User: My target is prostaglandin E synthase 3: LFRQHARTLWYDRPKYVFMEFCVEDSTDVHVLIEDHRIVFSCKNADGVELYNEIEFYAKVNSKDSQDKRSCRSITCFVRKWKEKVAWPRLTKEDIKPVWLSVDFDNWRDWEGDEEMELAHVEHYAELLKKVSTKKPPPAMDDLDDDSDS
My starting antibody Fv is: VH: DVQLQESGPSLVKPSQTLSLTCSVTGDSVSSNGWSWIRKFPGNRLEYMGYVYNAGSTYYNPSLKSRISITRDTSKNQYYLDLNSVTTEDTATYYCANLRLDYWGQGTLVTVSA VL: DIVLTQSPATLSVTPGNSVSLSCRASQSVINRLHWYQQKSHESPRLLIKAASERVSGIPSRFSGSGSGTDFTLSINSVETEDFGMYFCQQGFTDLMTFGGGTKLEIK

In silico complex, binder last:
């Protein structure tokens, strides 16, 4: 209605939601990550102002979130408040903006891994009862191993 | 290795619902996203939509009023329902994963009276 | 919709020669452009992902280049098994789209 939007890609992992604002050679970049929303603004290479505001599906930990800029885009690492809960969408409302898409190249359904992890944790806890002590289950990698993609 | 196989009728009459099943082996239906694509006579490919985690879906806007993609995790299958078909829906239908790097063999569905 | 325009529509080549196939996007897809081969009576086979990344098991004579709107698939020293249809596909938007294809045929 008034502002142009940056094309935005997203995917999630157990601890983070990853977002990429696809703007080359941006200037005046501002990223505000709050517990329930993110606000992004910049100027593109032609000096056109771009503005995105997204209310998150669920609460995030804004203090543990960060953004990084490259010549090709701005990438945000948004720390989930409740870990290991897969987001079915980025947005609070089930209305998808036309400028927002799943990052298919990096997408992975890890939710089955959580069920596998829980079953493994329960088995390990059972073995510990036979030995005499309860200990925390072995740490499983909460950050996706494919983050280097 | 992931394998996908389409199944369903090869002939559907106009105004009926085309219903196809994709059987997945080598991966859990709940652990990936899944797509339907069709190829028309004349080699035009059209992306139809996907279903992914927690059952979230996306549908091609040109099909949105007629298409439904669902899954059944207990059977390790996902499905395409396309309502109110016409002869223009005649195509080879493919299931594939979300990234489109694993495809089924395709099934030709002809819509004719 | 992002329109992908492939050229040429048909490319006739003698085995052993090299070819280049073009895909042009109506707007930038950054590097989210993928190439597929489809032979008669087969399903599409992914060759190149993300503009230039050859998929495991794809012969090294296939390579991809480009970004933004202009993309090229190159086949060095075409072999008889390479004849068939080639499609580009963009995965930048949820409405993924395909090019119209280039038919590679024996001269």
């Amino acid at each position: 209605l008034f502002r142009q939007h940056a094309r935005t890609l997203w995917y999630d992992r157990p601890k983070y939601v990853f977002m990429e604002f696809c703007v080359e050679d941006s200037t005046d970049v501002h990223v505000l990550i709050e517990d329930h929303r993110i606000v992004f603004s910049c100027k593109n290479a032609d000096g056109v102002e771009l503005y995105n505001e997204i209310e998150f599906y669920a609460k995030v930990n804004s203090k543990d979130s960060q953004d990084k800029r490259s010549c090709r885009s701005i990438t945000c690492f948004v720390r989930k408040w409740k870990e290991k809960v897969a987001w079915p969408r980025l947005t609070k409302e089930d209305i998808k903006p036309v400028w927002l898409s799943v990052d298919f190249d990096n997408w992975r359904d890890w939710e089955g891994d959580e069920e596998m992890e829980l079953a493994h944790v329960e088995h390990y806890a059972e073995l510990l009862k036979k030995v005499s002590t309860k200990k925390p289950p072995p740490a499983m990698d909460d950050l996706d191993d494919d983050s280097d993609s | 290795d992931v394998q996908l196989q389409e199944s369903g009728p090869s002939l559907v009459k106009p105004s009926q619902t085309l219903s196809l099943t994709c059987s997945v082996t080598g991966d859990s239906v709940s652990s990936n996203g899944w797509s339907w694509i069709r190829k028309f006579p004349g080699n035009r490919l059209e992306y139809m939509g996907y279903v992914y985690n927690a059952g979230s879906t996306y549908y091609n806007p040109s099909l949105k009023s007629r298409i439904s993609i669902t899954r059944d995790t207990s059977k390790n299958q996902y499905y395409l329902d396309l309502n109110s078909v016409t002869t223009e829906d005649t195509a080879t239908y493919y299931c594939a994963n979300l990234r489109l790097d694993y495809w089924g063999q395709g099934t030709l569905v002809t819509v004719s009276a | 919709d992002i329109v992908l325009t492939q050229s040429p529509a048909t490319l006739s080549v003698t085995p052993g020669n090299s070819v280049s196939l073009s895909c042009r996007a109506s707007q930038s897809v950054i590097n989210r452009l993928h190439w597929y081969q489809q032979k008669s009576h087969e399903s599409p086979r992914l060759l190149i992902k993300a503009a230039s990344e050859r998929v495991s098991g794809i012969p090294s004579r296939f390579s991809g280049s480009g970004s933004g709107t202009d993309f090229t698939l190159s086949i060095n020293s075409v072999e008889t098994e390479d004849f068939g249809m080639y499609f580009c596909q963009q995965g930048f938007t949820d409405l993924m789209t395909f090019g119209g294809g280039t038919k590679l045929e024996i001269k």
What is the site like?

Advisor: Antibody residues carry H: or L: for the heavy or light chain, target residues have no prefix, and numbering is sequential along each chain. The heavy chain covers Pro88, Val102, Phe104 and Trp107. The light chain meets acidic Glu20, Asp103 and Asp105, basic Lys96, and a patch around Leu9. All structures and outcomes here are computed, so real binding may differ.

User: What do H:p.Asn53Ala, L:p.Gln27Trp and L:p.Phe92Arg do together?

Advisor: This mutant is predicted to bind far worse than the starting template. Originally, H:Asn53 hydrogen-bonds to the Trp87 backbone, L:Gln27 grazes Arg7, and L:Phe92 rests against Arg7, Leu9 and Cys22. Arginine might repel Arg7, but the mutant cannot be placed reliably, and no substitution is isolated.

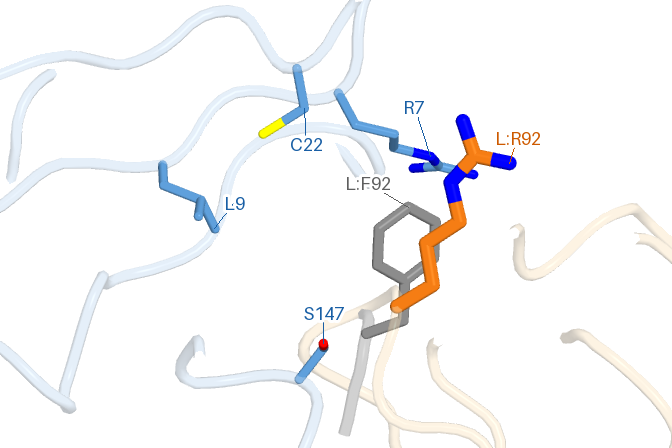
L:p.Phe92Arg near Arg7, Leu9 and Cys22, with the old side chain gray, the new one orange and target residues blue. In every panel, a dashed line is a polar contact in that particular model; the text goes by what most predictions agree on, which may be fewer bonds.

User: What about L:p.Asp94Trp?

Advisor: It is expected to reduce affinity sharply. In CDR-L3, L:Asp94 forms a salt bridge with Lys96 and hydrogen bonds with Ser101 and the Val102 backbone. The new contacts are uncertain, but a bulky, neutral ring probably cannot sustain that network.

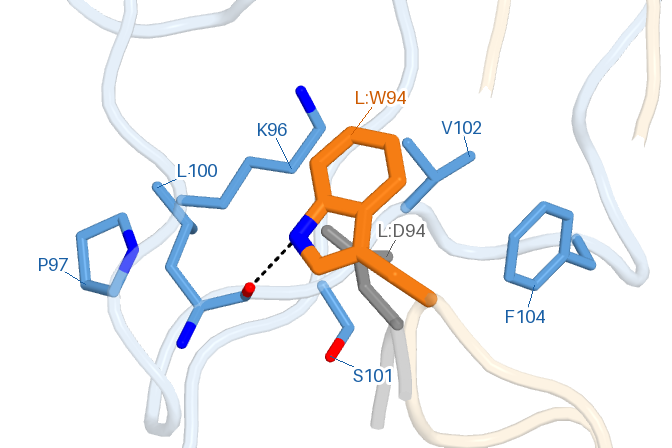
L:p.Asp94Trp beside Lys96, Ser101 and Val102.

User: And H:p.Asn53Ile with L:p.Gly91Tyr and L:p.Asp94Tyr?

Advisor: The mutant is predicted to bind more weakly. It removes hydrogen-bonding groups at H:Asn53 and L:Asp94 and adds a ring where L:Gly91 skims Phe104. With no dependable pose, lost bonds and crowding are both plausible.

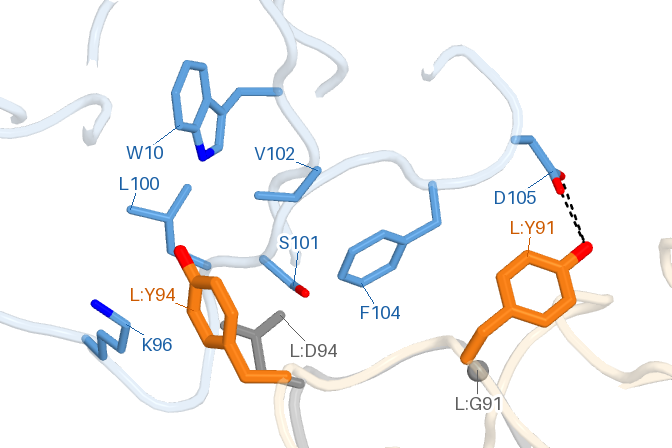
L:p.Asp94Tyr and L:p.Gly91Tyr with Lys96, Ser101 and Phe104.

User: How do L:p.Arg32Trp, L:p.Phe92Leu and L:p.Asp94Trp fare?

Advisor: Together they are expected to reduce affinity greatly. L:Arg32 in CDR-L1 pairs with Glu20, Asp103 and Asp105. Tryptophans can replace neither those salt bridges nor the one to Lys96, and leucine offers less surface than phenylalanine, though the resulting arrangement is unclear.

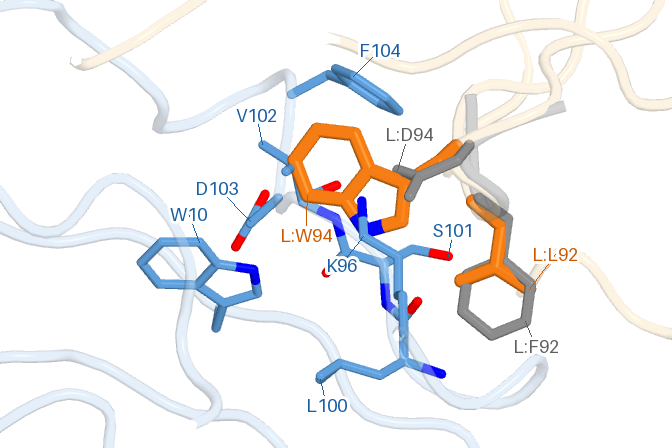
L:p.Asp94Trp and L:p.Phe92Leu overlaid on the template's pose, near Lys96, Ser101 and Asp103.

User: What happens with L:p.His34Asp?

Advisor: It is predicted to bind worse. L:His34 lies at the edge of contact with Asp105, so aspartate may introduce repulsion, although no reliable structure confirms this.

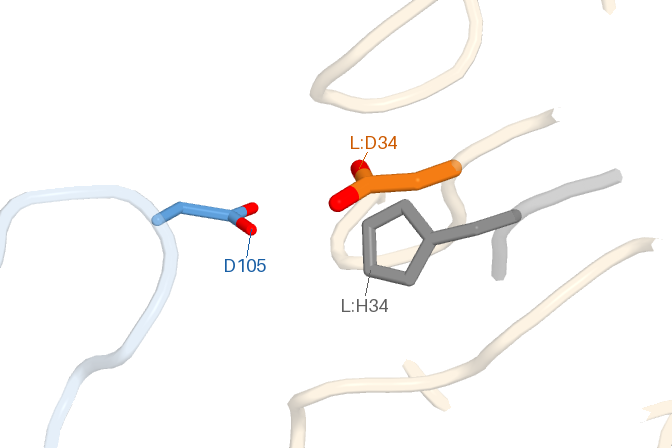
L:p.His34Asp beside Asp105.

User: And L:p.Phe92Asn?

Advisor: This mutant is predicted to bind much more weakly. Its placement is unresolved, but a small polar amide seems a poor replacement for the ring covering Arg7, Leu9 and Cys22.

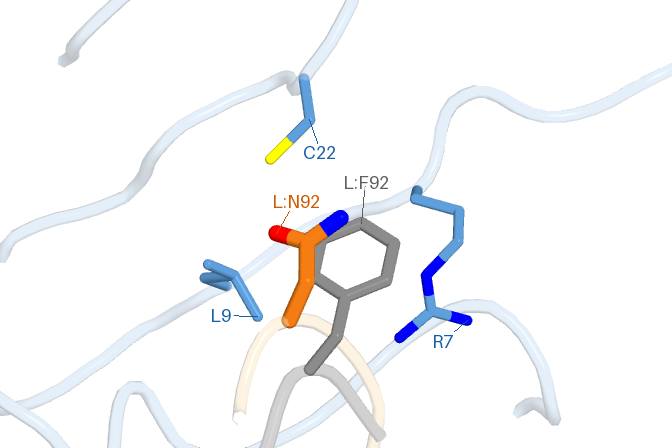
L:p.Phe92Asn with Arg7, Leu9 and Cys22.

User: What does L:p.Met96Gln do?

Advisor: It is expected to enhance affinity, and this mutant becomes the template. Glutamine keeps methionine's contact with Phe104, while H:Arg99 gains a hydrogen bond to the Trp107 backbone. A similarly sized but more polar side chain may help indirectly, by settling neighboring loops.

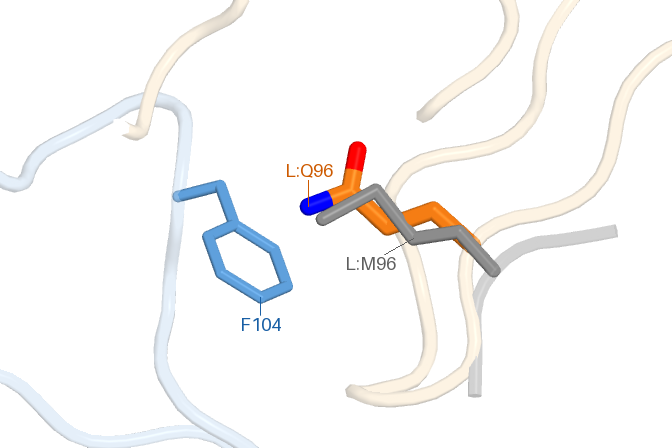
L:p.Met96Gln beside Phe104.

User: How about H:p.Tyr50Leu, L:p.Arg32Tyr and L:p.Gly91Lys?

Advisor: The combination is predicted to bind far worse than the new template. It removes the H:Tyr50 ring from Phe104, takes away the charge of L:Arg32, and puts a long side chain where glycine sat near Phe104. Any could contribute, and no trustworthy pose emerges.

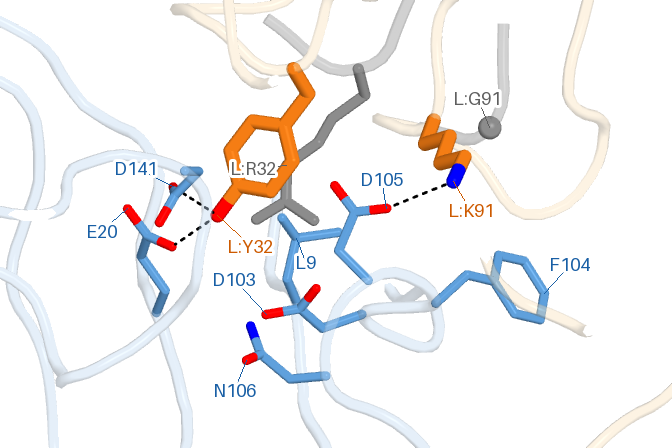
L:p.Arg32Tyr and L:p.Gly91Lys near Glu20, Asp103, Phe104 and Asp105.

User: And L:p.Glu53Thr?

Advisor: Predicted affinity is essentially unchanged, so the template stays. Neither side chain at this CDR-L2 position consistently reaches the target. A hydrogen bond between H:Ser31 and Asp109 disappears without evident cost.

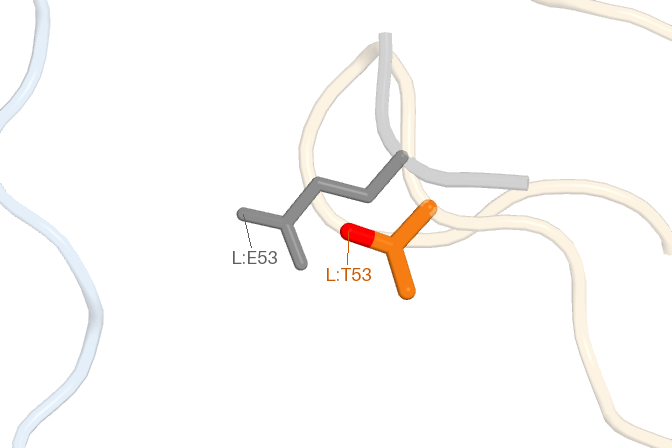
L:p.Glu53Thr, with no target residue close enough to draw.

User: What about H:p.Asp101Thr?

Advisor: It is predicted to bind about as well, and is not kept. This CDR-H3 position makes no lasting target contact before or after, which may explain why its charge matters little.

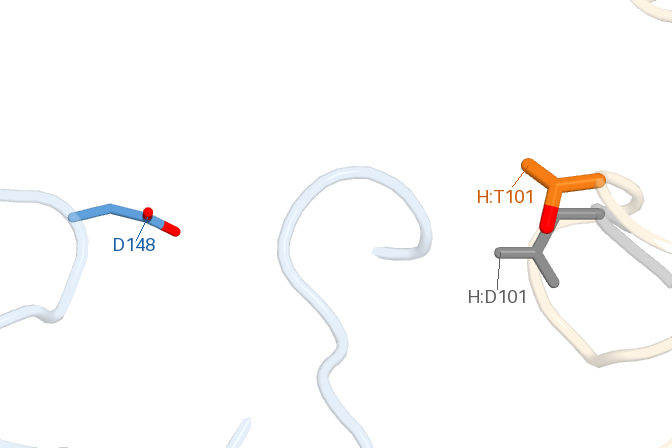
H:p.Asp101Thr with Asp148.

User: What comes of H:p.Ser31Tyr, H:p.Ser56Arg and L:p.Asp94Tyr?

Advisor: They are expected to reduce affinity substantially. In the template, H:Ser31 hydrogen-bonds to Asp109, H:Ser56 bonds to the Pro88 backbone, and L:Asp94 pairs with Lys96. Larger residues may disrupt these close polar contacts, but where they settle is uncertain.

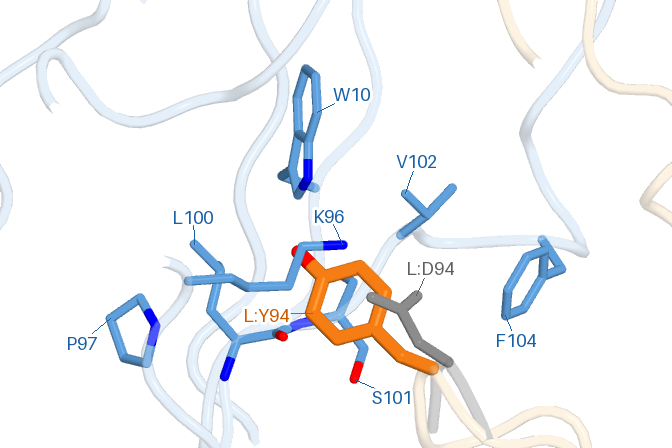
L:p.Asp94Tyr overlaid on the template's pose, near Lys96, Ser101 and Val102.

User: And H:p.Ala54Thr?

Advisor: This mutant is predicted to bind much more tightly and becomes the template. In CDR-H2, alanine touches only Pro88, whereas threonine also reaches Ala86 and Trp87, probably filling spare room with its branched side chain.

Elsewhere, H:Tyr52 trades its Pro88 contact for a hydrogen bond to Asp12, and H:Ser31 trades its Asp109 bond for a backbone-to-backbone bond with Trp110. H:Asp27 also approaches the like-charged Glu111, apparently a tolerable cost.

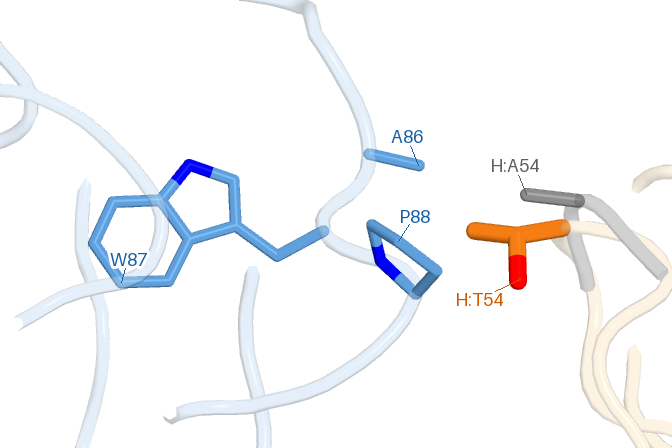
H:p.Ala54Thr with Ala86, Trp87 and Pro88.

User: What does H:p.Asn53Asp do next door?

Advisor: It is predicted to bind far worse. Aspartate still touches Trp107, but the new bonds to Asp12 and Trp110 vanish. Since the shape hardly changes, negative charge near this acidic surface is the likely cause.

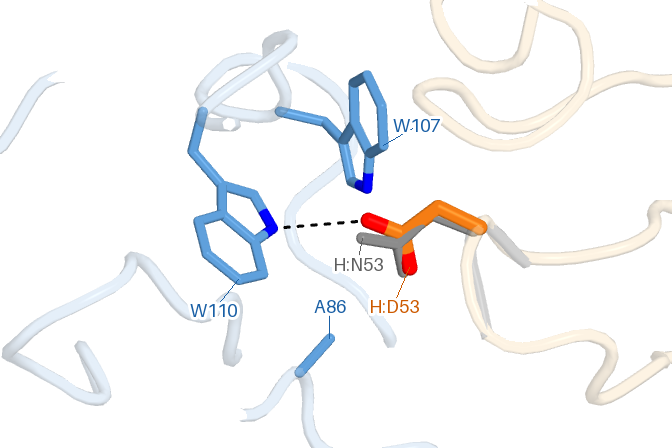
H:p.Asn53Asp near Ala86, Trp107 and Trp110.

User: How about H:p.Ser56Ala, L:p.Ile30Met and L:p.Gly91Asn?

Advisor: The mutant is predicted to bind better, and all three substitutions enter the template. H:Ala56 exchanges a backbone hydrogen bond for nonpolar contact with Pro88. The longer L:Met30 keeps the Cys22 contact and reaches Arg72. L:Asn91 lies against Phe104, which glycine only brushed, and hydrogen-bonds to Asp105. Their individual contributions cannot be separated.

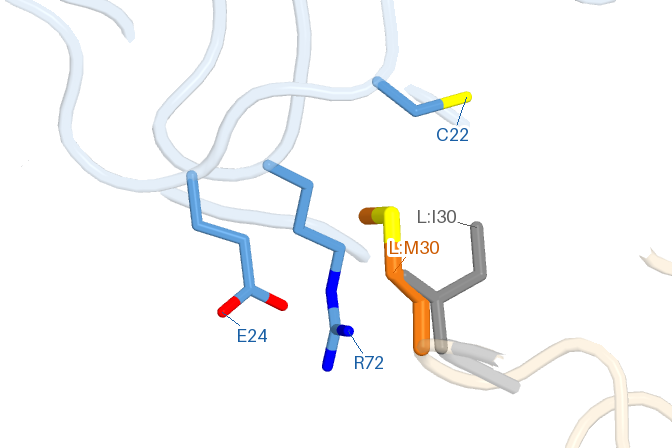
L:p.Ile30Met with Cys22, Glu24 and Arg72.

User: And H:p.Asn53Tyr?

Advisor: It is expected to reduce affinity. Tyrosine retains the Trp107 contact, reaches Ala86, and hydrogen-bonds to Asp12 and Trp110, while L:Thr93 meets Arg7. However, H:Ser31 loses Trp110 and Glu111, and H:Asn32 loses Asp109. The ring may gain its contacts at the expense of CDR-H1.

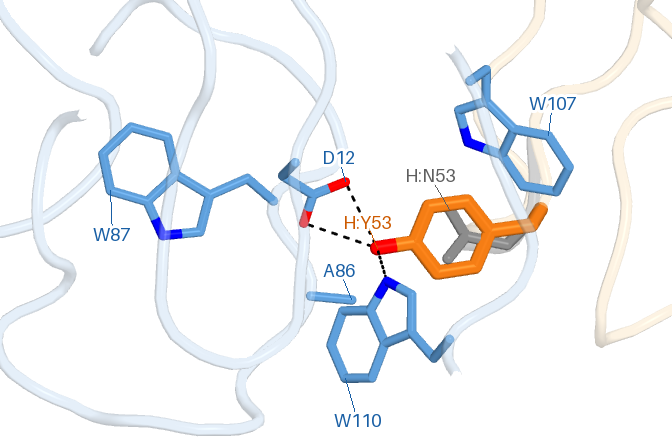
H:p.Asn53Tyr among Asp12, Ala86, Trp107 and Trp110.

User: What happens with H:p.Arg99Tyr?

Advisor: The mutant is predicted to bind more weakly. In CDR-H3, arginine hydrogen-bonds to the backbones of Asp105 and Trp107, despite nearby Arg108. Tyrosine instead leans on Phe104 and Asp105, and H:Thr54 loses Trp87. The backbone bonds appear more valuable than the added packing.

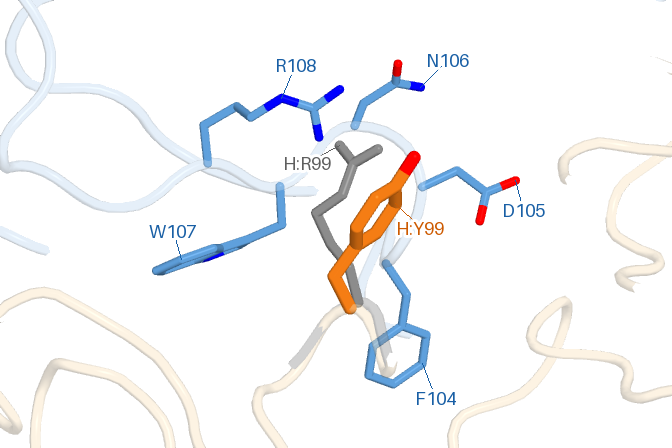
H:p.Arg99Tyr near Phe104, Asp105, Trp107 and Arg108.

User: What about H:p.Asn32Arg?

Advisor: It is predicted to bind worse. Arginine keeps the contacts with Trp107 and Asp109 and adds a salt bridge to Asp109. Yet H:Ser31 loses Trp110 and Glu111, and H:Arg99 loses its Trp107 bond, suggesting that the longer side chain displaces this target loop.

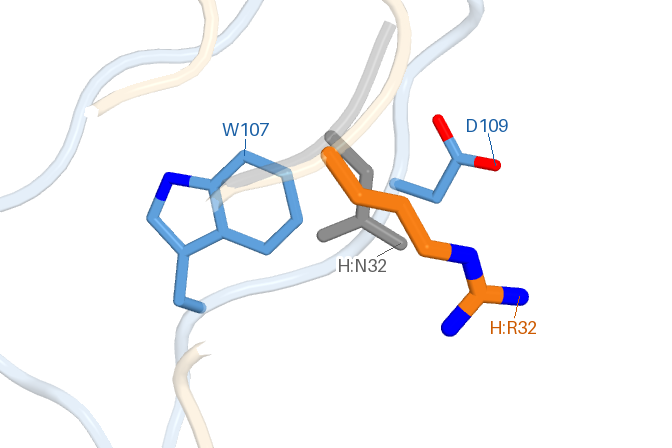
H:p.Asn32Arg beside Trp107 and Asp109.

User: Which design comes out best overall?

Advisor: The template carrying H:p.Ala54Thr, H:p.Ser56Ala, L:p.Ile30Met, L:p.Gly91Asn and L:p.Met96Gln is predicted to bind far better than the start, with a confidently modelled interface.
Its sequence is: VH: DVQLQESGPSLVKPSQTLSLTCSVTGDSVSSNGWSWIRKFPGNRLEYMGYVYNTGATYYNPSLKSRISITRDTSKNQYYLDLNSVTTEDTATYYCANLRLDYWGQGTLVTVSA VL: DIVLTQSPATLSVTPGNSVSLSCRASQSVMNRLHWYQQKSHESPRLLIKAASERVSGIPSRFSGSGSGTDFTLSINSVETEDFGMYFCQQNFTDLQTFGGGTKLEIK

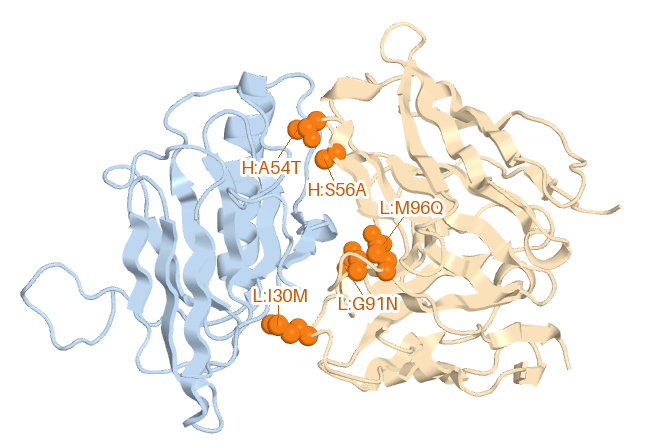
The final complex, with the target pale blue, the antibody pale orange and substituted side chains as orange spheres.

User: What does this target want from a binder?

Advisor: The predictions favor aromatic and nonpolar cover for its exposed hydrophobic residues: H:Tyr50, H:Tyr52 and H:Leu98 around Phe104 and Trp107, and L:Phe92 over Leu9 and Cys22. Around these, they favor complementary charges, with L:Arg32 facing the acidic cluster and L:Asp94 facing Lys96, plus bonds to the target's backbone from H:Ser31 and H:Arg99.

Modest changes give the clearest predicted gains: a small branched threonine at H:54 and a polar glutamine at L:96. H:Ala56, L:Met30 and L:Asn91 are supported only as a group. Compact, neutral asparagines are preferred at H:32 and H:53. The predictions argue against negative charge at H:53 or L:34, large rings at L:94, and bulky residues that add contacts while breaking backbone hydrogen bonds along Asp105 to Trp110.